# Side-chain swaps in a minibinder against an archease protein

Our target was an archease domain-containing protein from Euryarchaeota.

Target sequence: MSFEEIPHTADIKIRARAPTLASLFSEILKALMQVMYGESRGKTLKKEISLTGEDTESLLLDFLSEILYISEVEAIVFADARIIIKNNALHAVLQGEPFDIRKHSGGTEVKGISYSGLLISSDANGYMAEIVFDV

Starting binder: SPFLSEKERRRIQRREGWLQIAVYVEIFEANRGDREIKQEVIRQIEAIIEKYELGYPPQRVKKILAQ

Backbone model:
């Protein structure tokens, strides 16, 4: 009988704050892209997406999952987004650049976004979210 | 390429998984009236997600899996 500890990478939990829900989503996009690709991200191309969700948390999860999908499939690194959110509908204009291994290879691999531990709250000062990136 | 880091190899593998899923999404859309094809497409997408250890799917794929 035997056991051993195997190497593993702890998931990344972030907390973001912003005055509006749309700016909160933009900040979390920036956090995700910074974790994955670092701080040097250009704005030479645009992508548009539109999504609807049942609630704010599912909309955030779907937004970030769409970002991961597009980034992986199209080899794009995003810098920011201009986002409009109304009645659980989201429209975003994403700005970014083609993935460049010499520029964007230093970050942490993110495989997905966890629904577990996802929290969005608001008060007089604005919005806060906590979210886990699966690594 | 054998000269890529392990991180880059995994990124390429995940991209391959998503590209395979994209083919099945097109098959699903082309066969909206055939329940047996749609069910087979769903099974294949689920298998690819598991095989490649893909994270939460994008909304278009989630909608197909929910039928």
């Amino acid at each position: 009988m035997s056991f051993e500890e195997i190497p593993h990478t702890a998931d990344i939990k972030i907390r973001a704050r912003a005055p509006t829900l749309a700016s909160l989503f933009s900040e979390i996009l920036k956090a995700l892209m910074q974790v994955m690709y670092g701080e040097s991200r250009g704005k030479t191309l645009k992508k548009e997406i539109s999504l609807t969700g049942e609630d704010t948390e599912s909309l955030l999860l779907d937004f970030l999952s769409e970002i991961l999908y597009i980034s992986e499939v199209e080899a794009i690194v995003f810098a920011d987004a201009r986002i409009i959110i109304k009645n659980n509908a989201l429209h975003a204009v994403l700005q970014g650049e083609p993935f460049d291994i010499r520029k964007h290879s230093g970050g942490t691999e993110v495989k997905g976004i966890s629904y577990s531990g996802l929290l969005i709250s608001s008060d007089a000062n604005g919005y806060m979210a906590e979210i886990v990136f699966d690594v | 390429s054998p000269f890529l880091s392990e991180k880059e190899r995994r990124r390429i593998q995940r991209r391959e998984g998503w590209l395979q899923i994209a083919v099945y999404v097109e098959i699903f859309e082309a066969n909206r009236g055939d329940r047996e094809i749609k069910q087979e497409v769903i099974r294949q997408i689920e298998a690819i997600i598991e095989k490649y250890e893909l994270g939460y799917p994008p909304q278009r794929v989630k909608k197909i899996l929910a039928q």

Every structure and binding outcome here was estimated by computation, and none was measured.

## 1. R14→E

So here was the deal with the binder's R14→E swap: it was predicted to bind far worse than the start, our first reference. In helix 1, R14 had formed salt bridges with target E72 and E109. With glutamate there, the binder could not be placed reliably, probably because negative charges now faced each other.

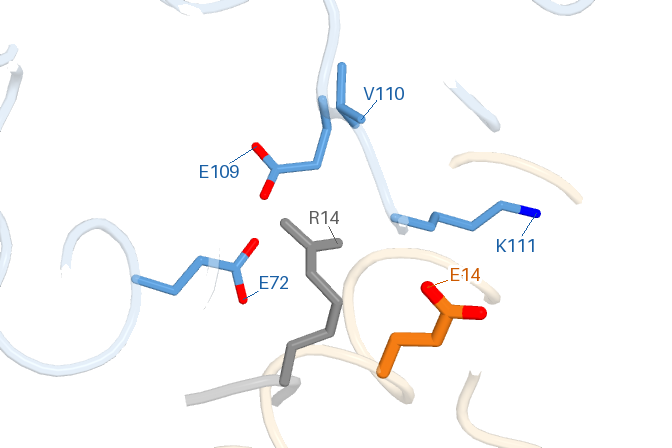
R14→E beside target E72 and E109, with the old side chain gray, the new one orange and target residues blue. Each close-up shows one of several predicted models, with close polar atoms joined by dashes; only those that persist from model to model count as bonds in the text.

## 2. W18→F

W18→F in the binder, compared with the reference, produced looser predicted binding. This helix 1 tryptophan had rested against target Y69 and V73. The smaller phenylalanine kept both and added target E72, so the contacts didn't explain the drop.

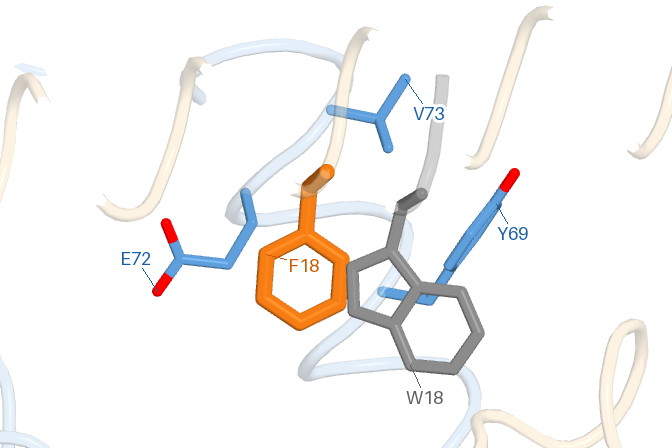
W18→F with target Y69, E72 and V73.

## 3. K62→R

In the K62→R design, the binder's modelled hold on the target was about the same, and the reference stayed. Either side chain reached from helix 3 to form a salt bridge with target D62, suggesting that positive charge was what counted. Binder R11 lost its hydrogen bond to the target's S71 backbone, at little apparent cost.

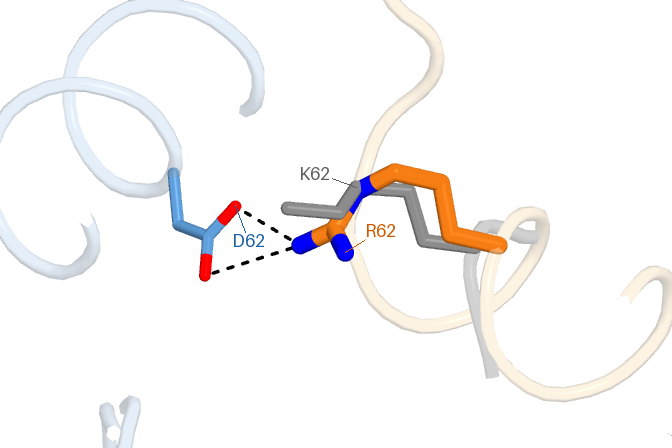
Binder K62→R with target D62.

## 4. S1→G, K7→I and K38→R

For S1→G, K7→I and K38→R together, predicted affinity fell. In helix 1, K7 had hydrogen-bonded to the backbone of target S105 and G107 and leaned on E109. Isoleucine, whose side chain cannot make such bonds, only grazed G107 and E109. Binder positions 1 and 38 had no lasting target contact before or after, making K7→I the main suspect, though it wasn't isolated.

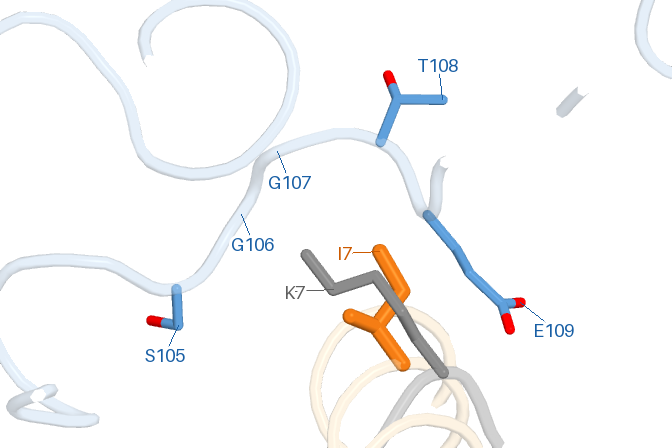
K7→I with target S105, G107 and E109.

## 5. K7→L

Here was the story with K7→L alone: it was predicted to bind far worse. Leucine still lay against target E109, but the hydrogen bonds to that loop were gone. Further along, binder R11 let go of target S71, and binder L19 replaced R15 against target V73. With both greasy replacements appearing in poorer designs, lysine's polar tip seemed important.

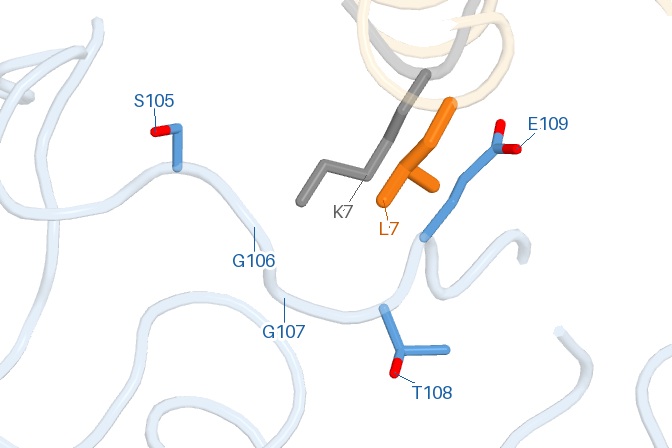
K7→L with target residues S105 through E109.

## 6. E46→K

Compared with the reference, E46→K produced tighter predicted binding, and this design became the new reference. Neither residue at this helix 2 position touched the target steadily, and binder R11 lost its bond to target S71, so the contacts offered no explanation. Perhaps a more positive binder suited the acidic site from a distance.

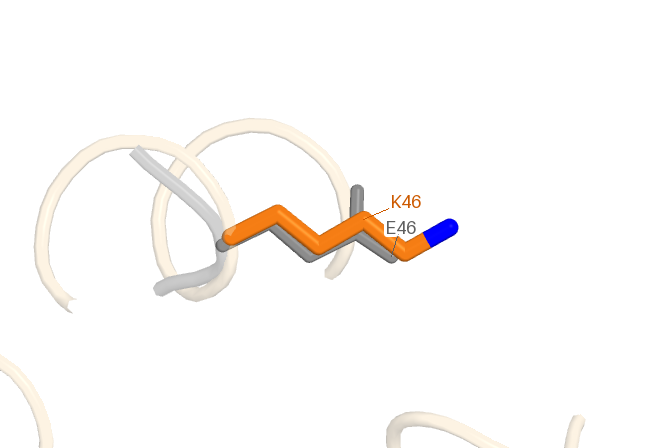
E46→K, with no target residue near enough to draw.

## 7. W18→F, Q39→E and P57→L

With W18→F, Q39→E and P57→L, the binder's computed hold was stronger, and all three swaps joined K46 in the reference. F18 again added target E72 to Y69 and V73. Binder position 39 stayed off the interface, and loop residue L57 brushed target S65 just as proline had.

In helix 3, Q59 gained a backbone hydrogen bond to target E66, and K63 bonded to target T52. Removing a rigid proline may have let that helix settle, but no single swap could take the credit, particularly as W18→F had fared worse alone.

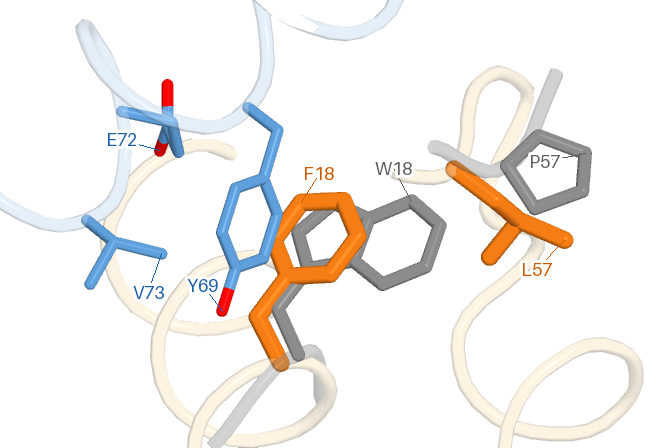
W18→F and P57→L with target Y69, E72 and V73.

## 8. K63→R

For K63→R, expected affinity stayed about level, so we kept lysine. Arginine preserved the hydrogen bond to target T52 and also reached its backbone. Either long donor apparently served this strand.

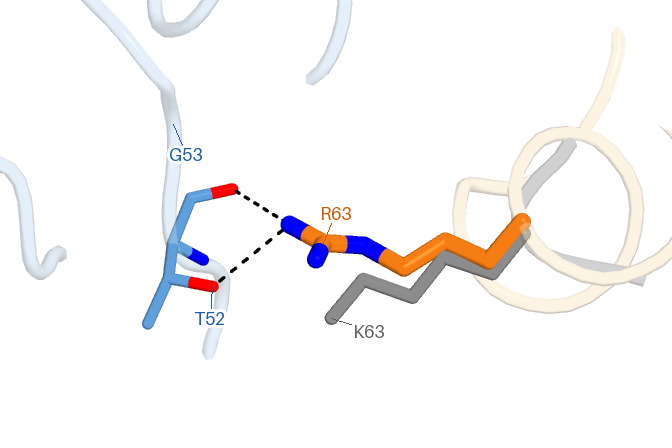
K63→R with target T52 and G53.

## 9. R11→N, Y56→H and P58→I

The news on R11→N, Y56→H and P58→I was that predicted binding got far worse, with no trustworthy placement of the binder. In the reference, R11 lay against target F99 and formed a salt bridge with E72. In the binder's loop, Y56 nestled among target S65, L68, Y69 and K111, while P58 met Y69. Shortening positions 11 and 56 may have loosened both helix and loop, though the three effects couldn't be separated.

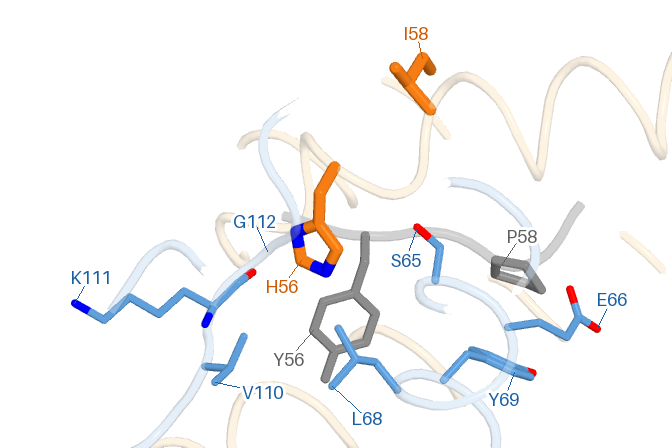
Y56→H and P58→I laid onto the reference pose, with target S65, L68, Y69 and K111.

## 10. F18→W, L57→Y and P58→A

F18→W, L57→Y and P58→A produced much looser modelled binding than the reference. Locally, little changed: W18 gave up target E72, Y57 still skimmed target S65, and A58 still met target Y69. But binder Q59 lost its hydrogen bonds to target T52 and D62, and binder K63 also released T52. One reading was that the altered loop no longer positioned helix 3 well.

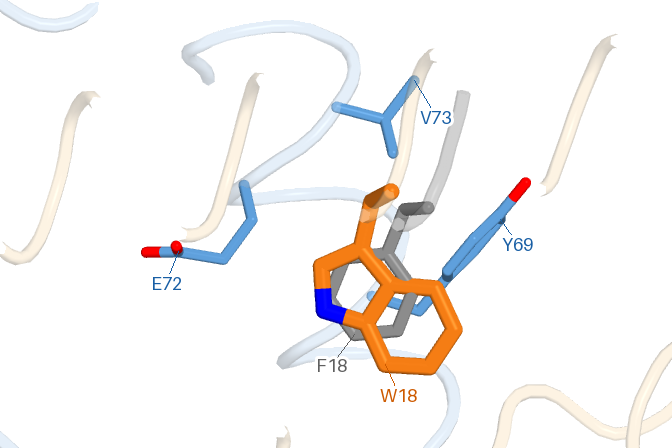
F18→W with target Y69, E72 and V73.

## 11. R11→F, L57→V and P58→R

In the design with R11→F, L57→V and P58→R, the predicted hold was far weaker. F11 kept target F99 but had no charge to offer E72. R58 made no lasting contact, and the binder shifted, with V57 now against target Y69. Binder Y56 left Y69, and Q59 left target L51 and T52. New contacts, including binder R60 with target E66, apparently didn't compensate.

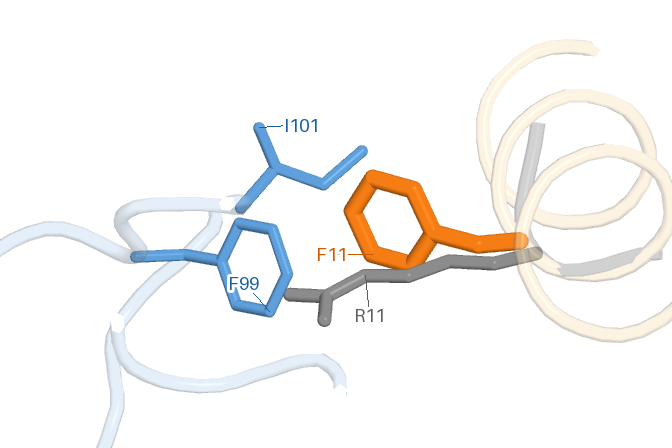
R11→F with target F99 and I101, the old binder laid onto the new pose.

## 12. R10→K, L19→F and Y56→I

For R10→K, L19→F and Y56→I, computed affinity fell sharply. In helix 1, K10 failed to keep arginine's salt bridge with target E109, while F19 newly reached target V73. I56 retained most of tyrosine's neighbours but traded target Y69 for G112. The lost bridge or the missing aromatic ring could have been responsible, and F19 couldn't be cleared either.

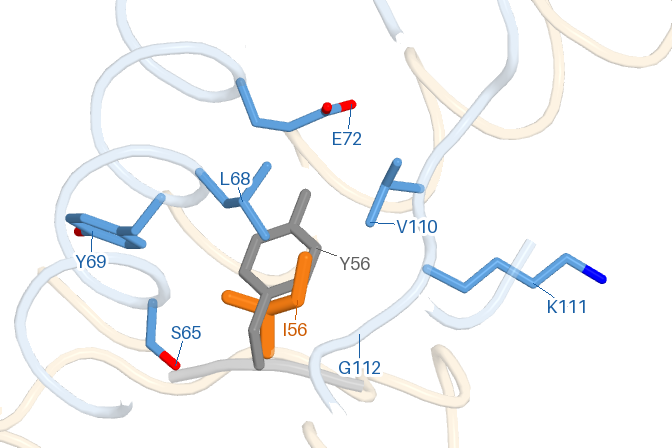
Y56→I with target S65, L68, Y69, K111 and G112.

## 13. G55→W

So what was the deal with G55→W? It was predicted to bind about the same, and the reference stood. This loop glycine had lightly touched target K111, G112 and I113. Tryptophan lay against target K111 and D134, and binder R10 settled onto target E109. There seemed to be room for bulk, but little reward.

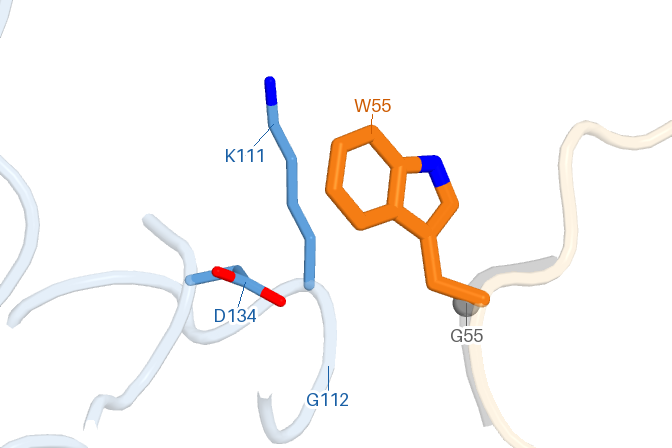
G55→W with target K111, G112 and D134.

## 14. R15→M, Y56→E and L57→K

Set against the reference, R15→M, Y56→E and L57→K produced far looser predicted binding, and no dependable bound arrangement emerged. R15 had only brushed target E72 and V73, as L57 had S65. That put suspicion, without proof, on Y56→E, which replaced a ring beside the target's L68 and Y69 with a charge that is costly to bury.

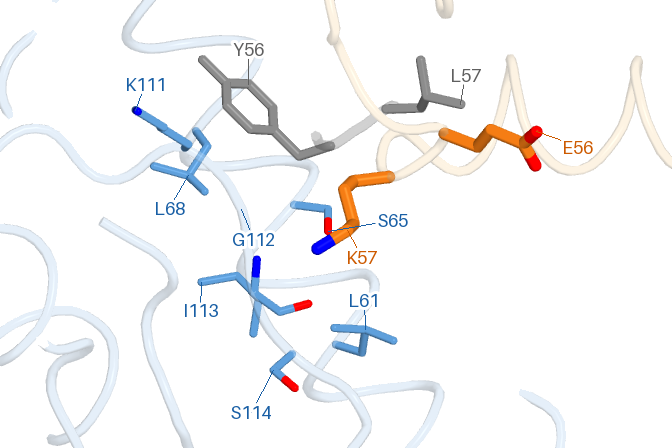
Y56→E and L57→K laid onto the reference pose, with target S65, L68 and K111.

## 15. R15→Q

With R15→Q, the binder's expected hold was essentially unchanged, and the swap wasn't kept. Where arginine had made glancing contact from helix 1, glutamine sat against target E72 and hydrogen-bonded to its backbone. Binder R10 also came to rest on target E109. The charge at position 15 therefore looked dispensable.

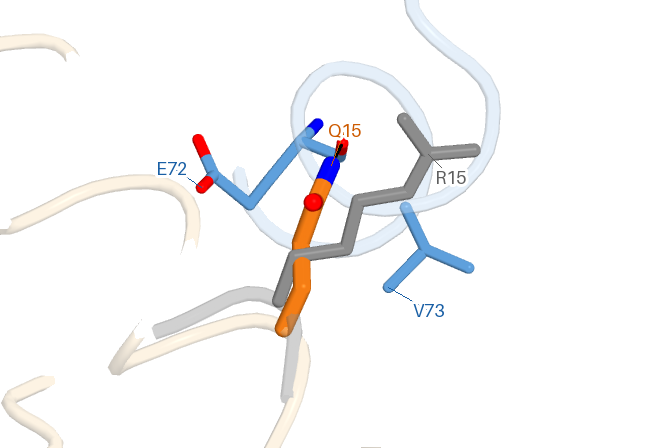
R15→Q with target E72 and V73.

## 16. R10→K, R11→N and P58→V

For R10→K, R11→N and P58→V, predicted affinity dropped steeply, and the binder's position became uncertain. The arginines had paired with target E109 and E72, and proline had rested on target Y69. Disturbing them together probably removed too much support, though no swap was tested alone.

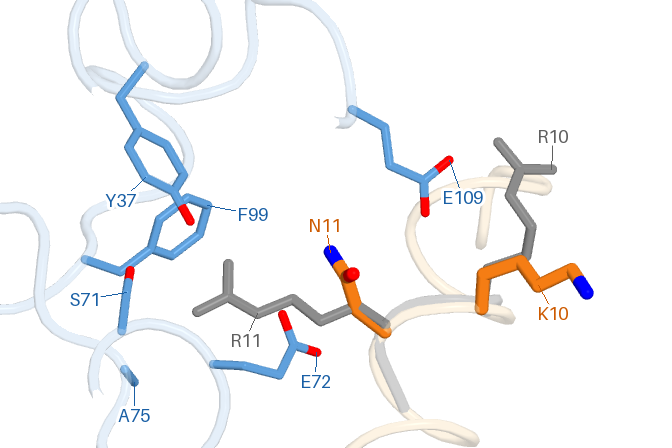
R11→N and R10→K laid onto the reference pose, with target E72, F99 and E109.

## What this target wanted

The best was design 7, carrying W18→F, Q39→E, E46→K and P57→L. It was predicted to bind far better than the start, with a confidently modelled interface.

Final binder: SPFLSEKERRRIQRREGFLQIAVYVEIFEANRGDREIKEEVIRQIKAIIEKYELGYLPQRVKKILAQ

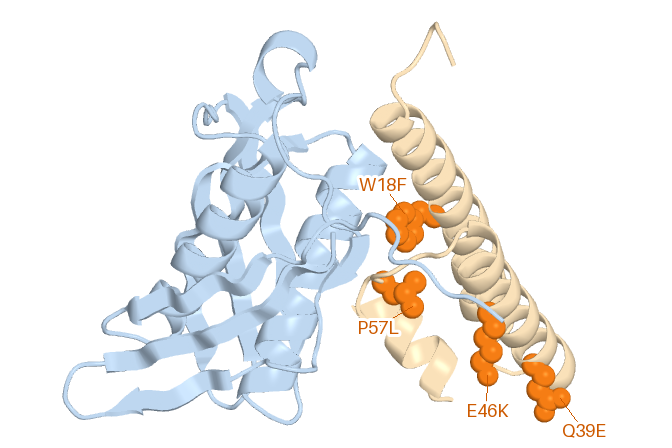
The final complex, with the target pale blue, the binder pale orange and side chains that differ from the start as orange spheres.

The predictions favored a positive face on binder helix 1: lysine at 7 to bond with the target's loop backbone, and arginine at 14 for target E72 and E109. Arginines at 10 and 11 also looked useful, though that evidence came from combined swaps. An aromatic ring at 18 covered target Y69 and V73.

Combined swaps likewise pointed to keeping binder Y56 and P58 against the target helix around Y69. In helix 3, the favored arrangement had Q59 and a long donor at 63 bonding to target T52, with a positive residue at 62 facing target D62. Away from the interface, lysine was preferred to glutamate at 46.

The things to avoid, by these predictions, were an acid at binder position 14, a greasy side chain at 7, and probably replacements for Y56 or P58. Positions 15 and 55 tolerated the single swaps tried, but extra contact there brought no clear gain in predicted affinity.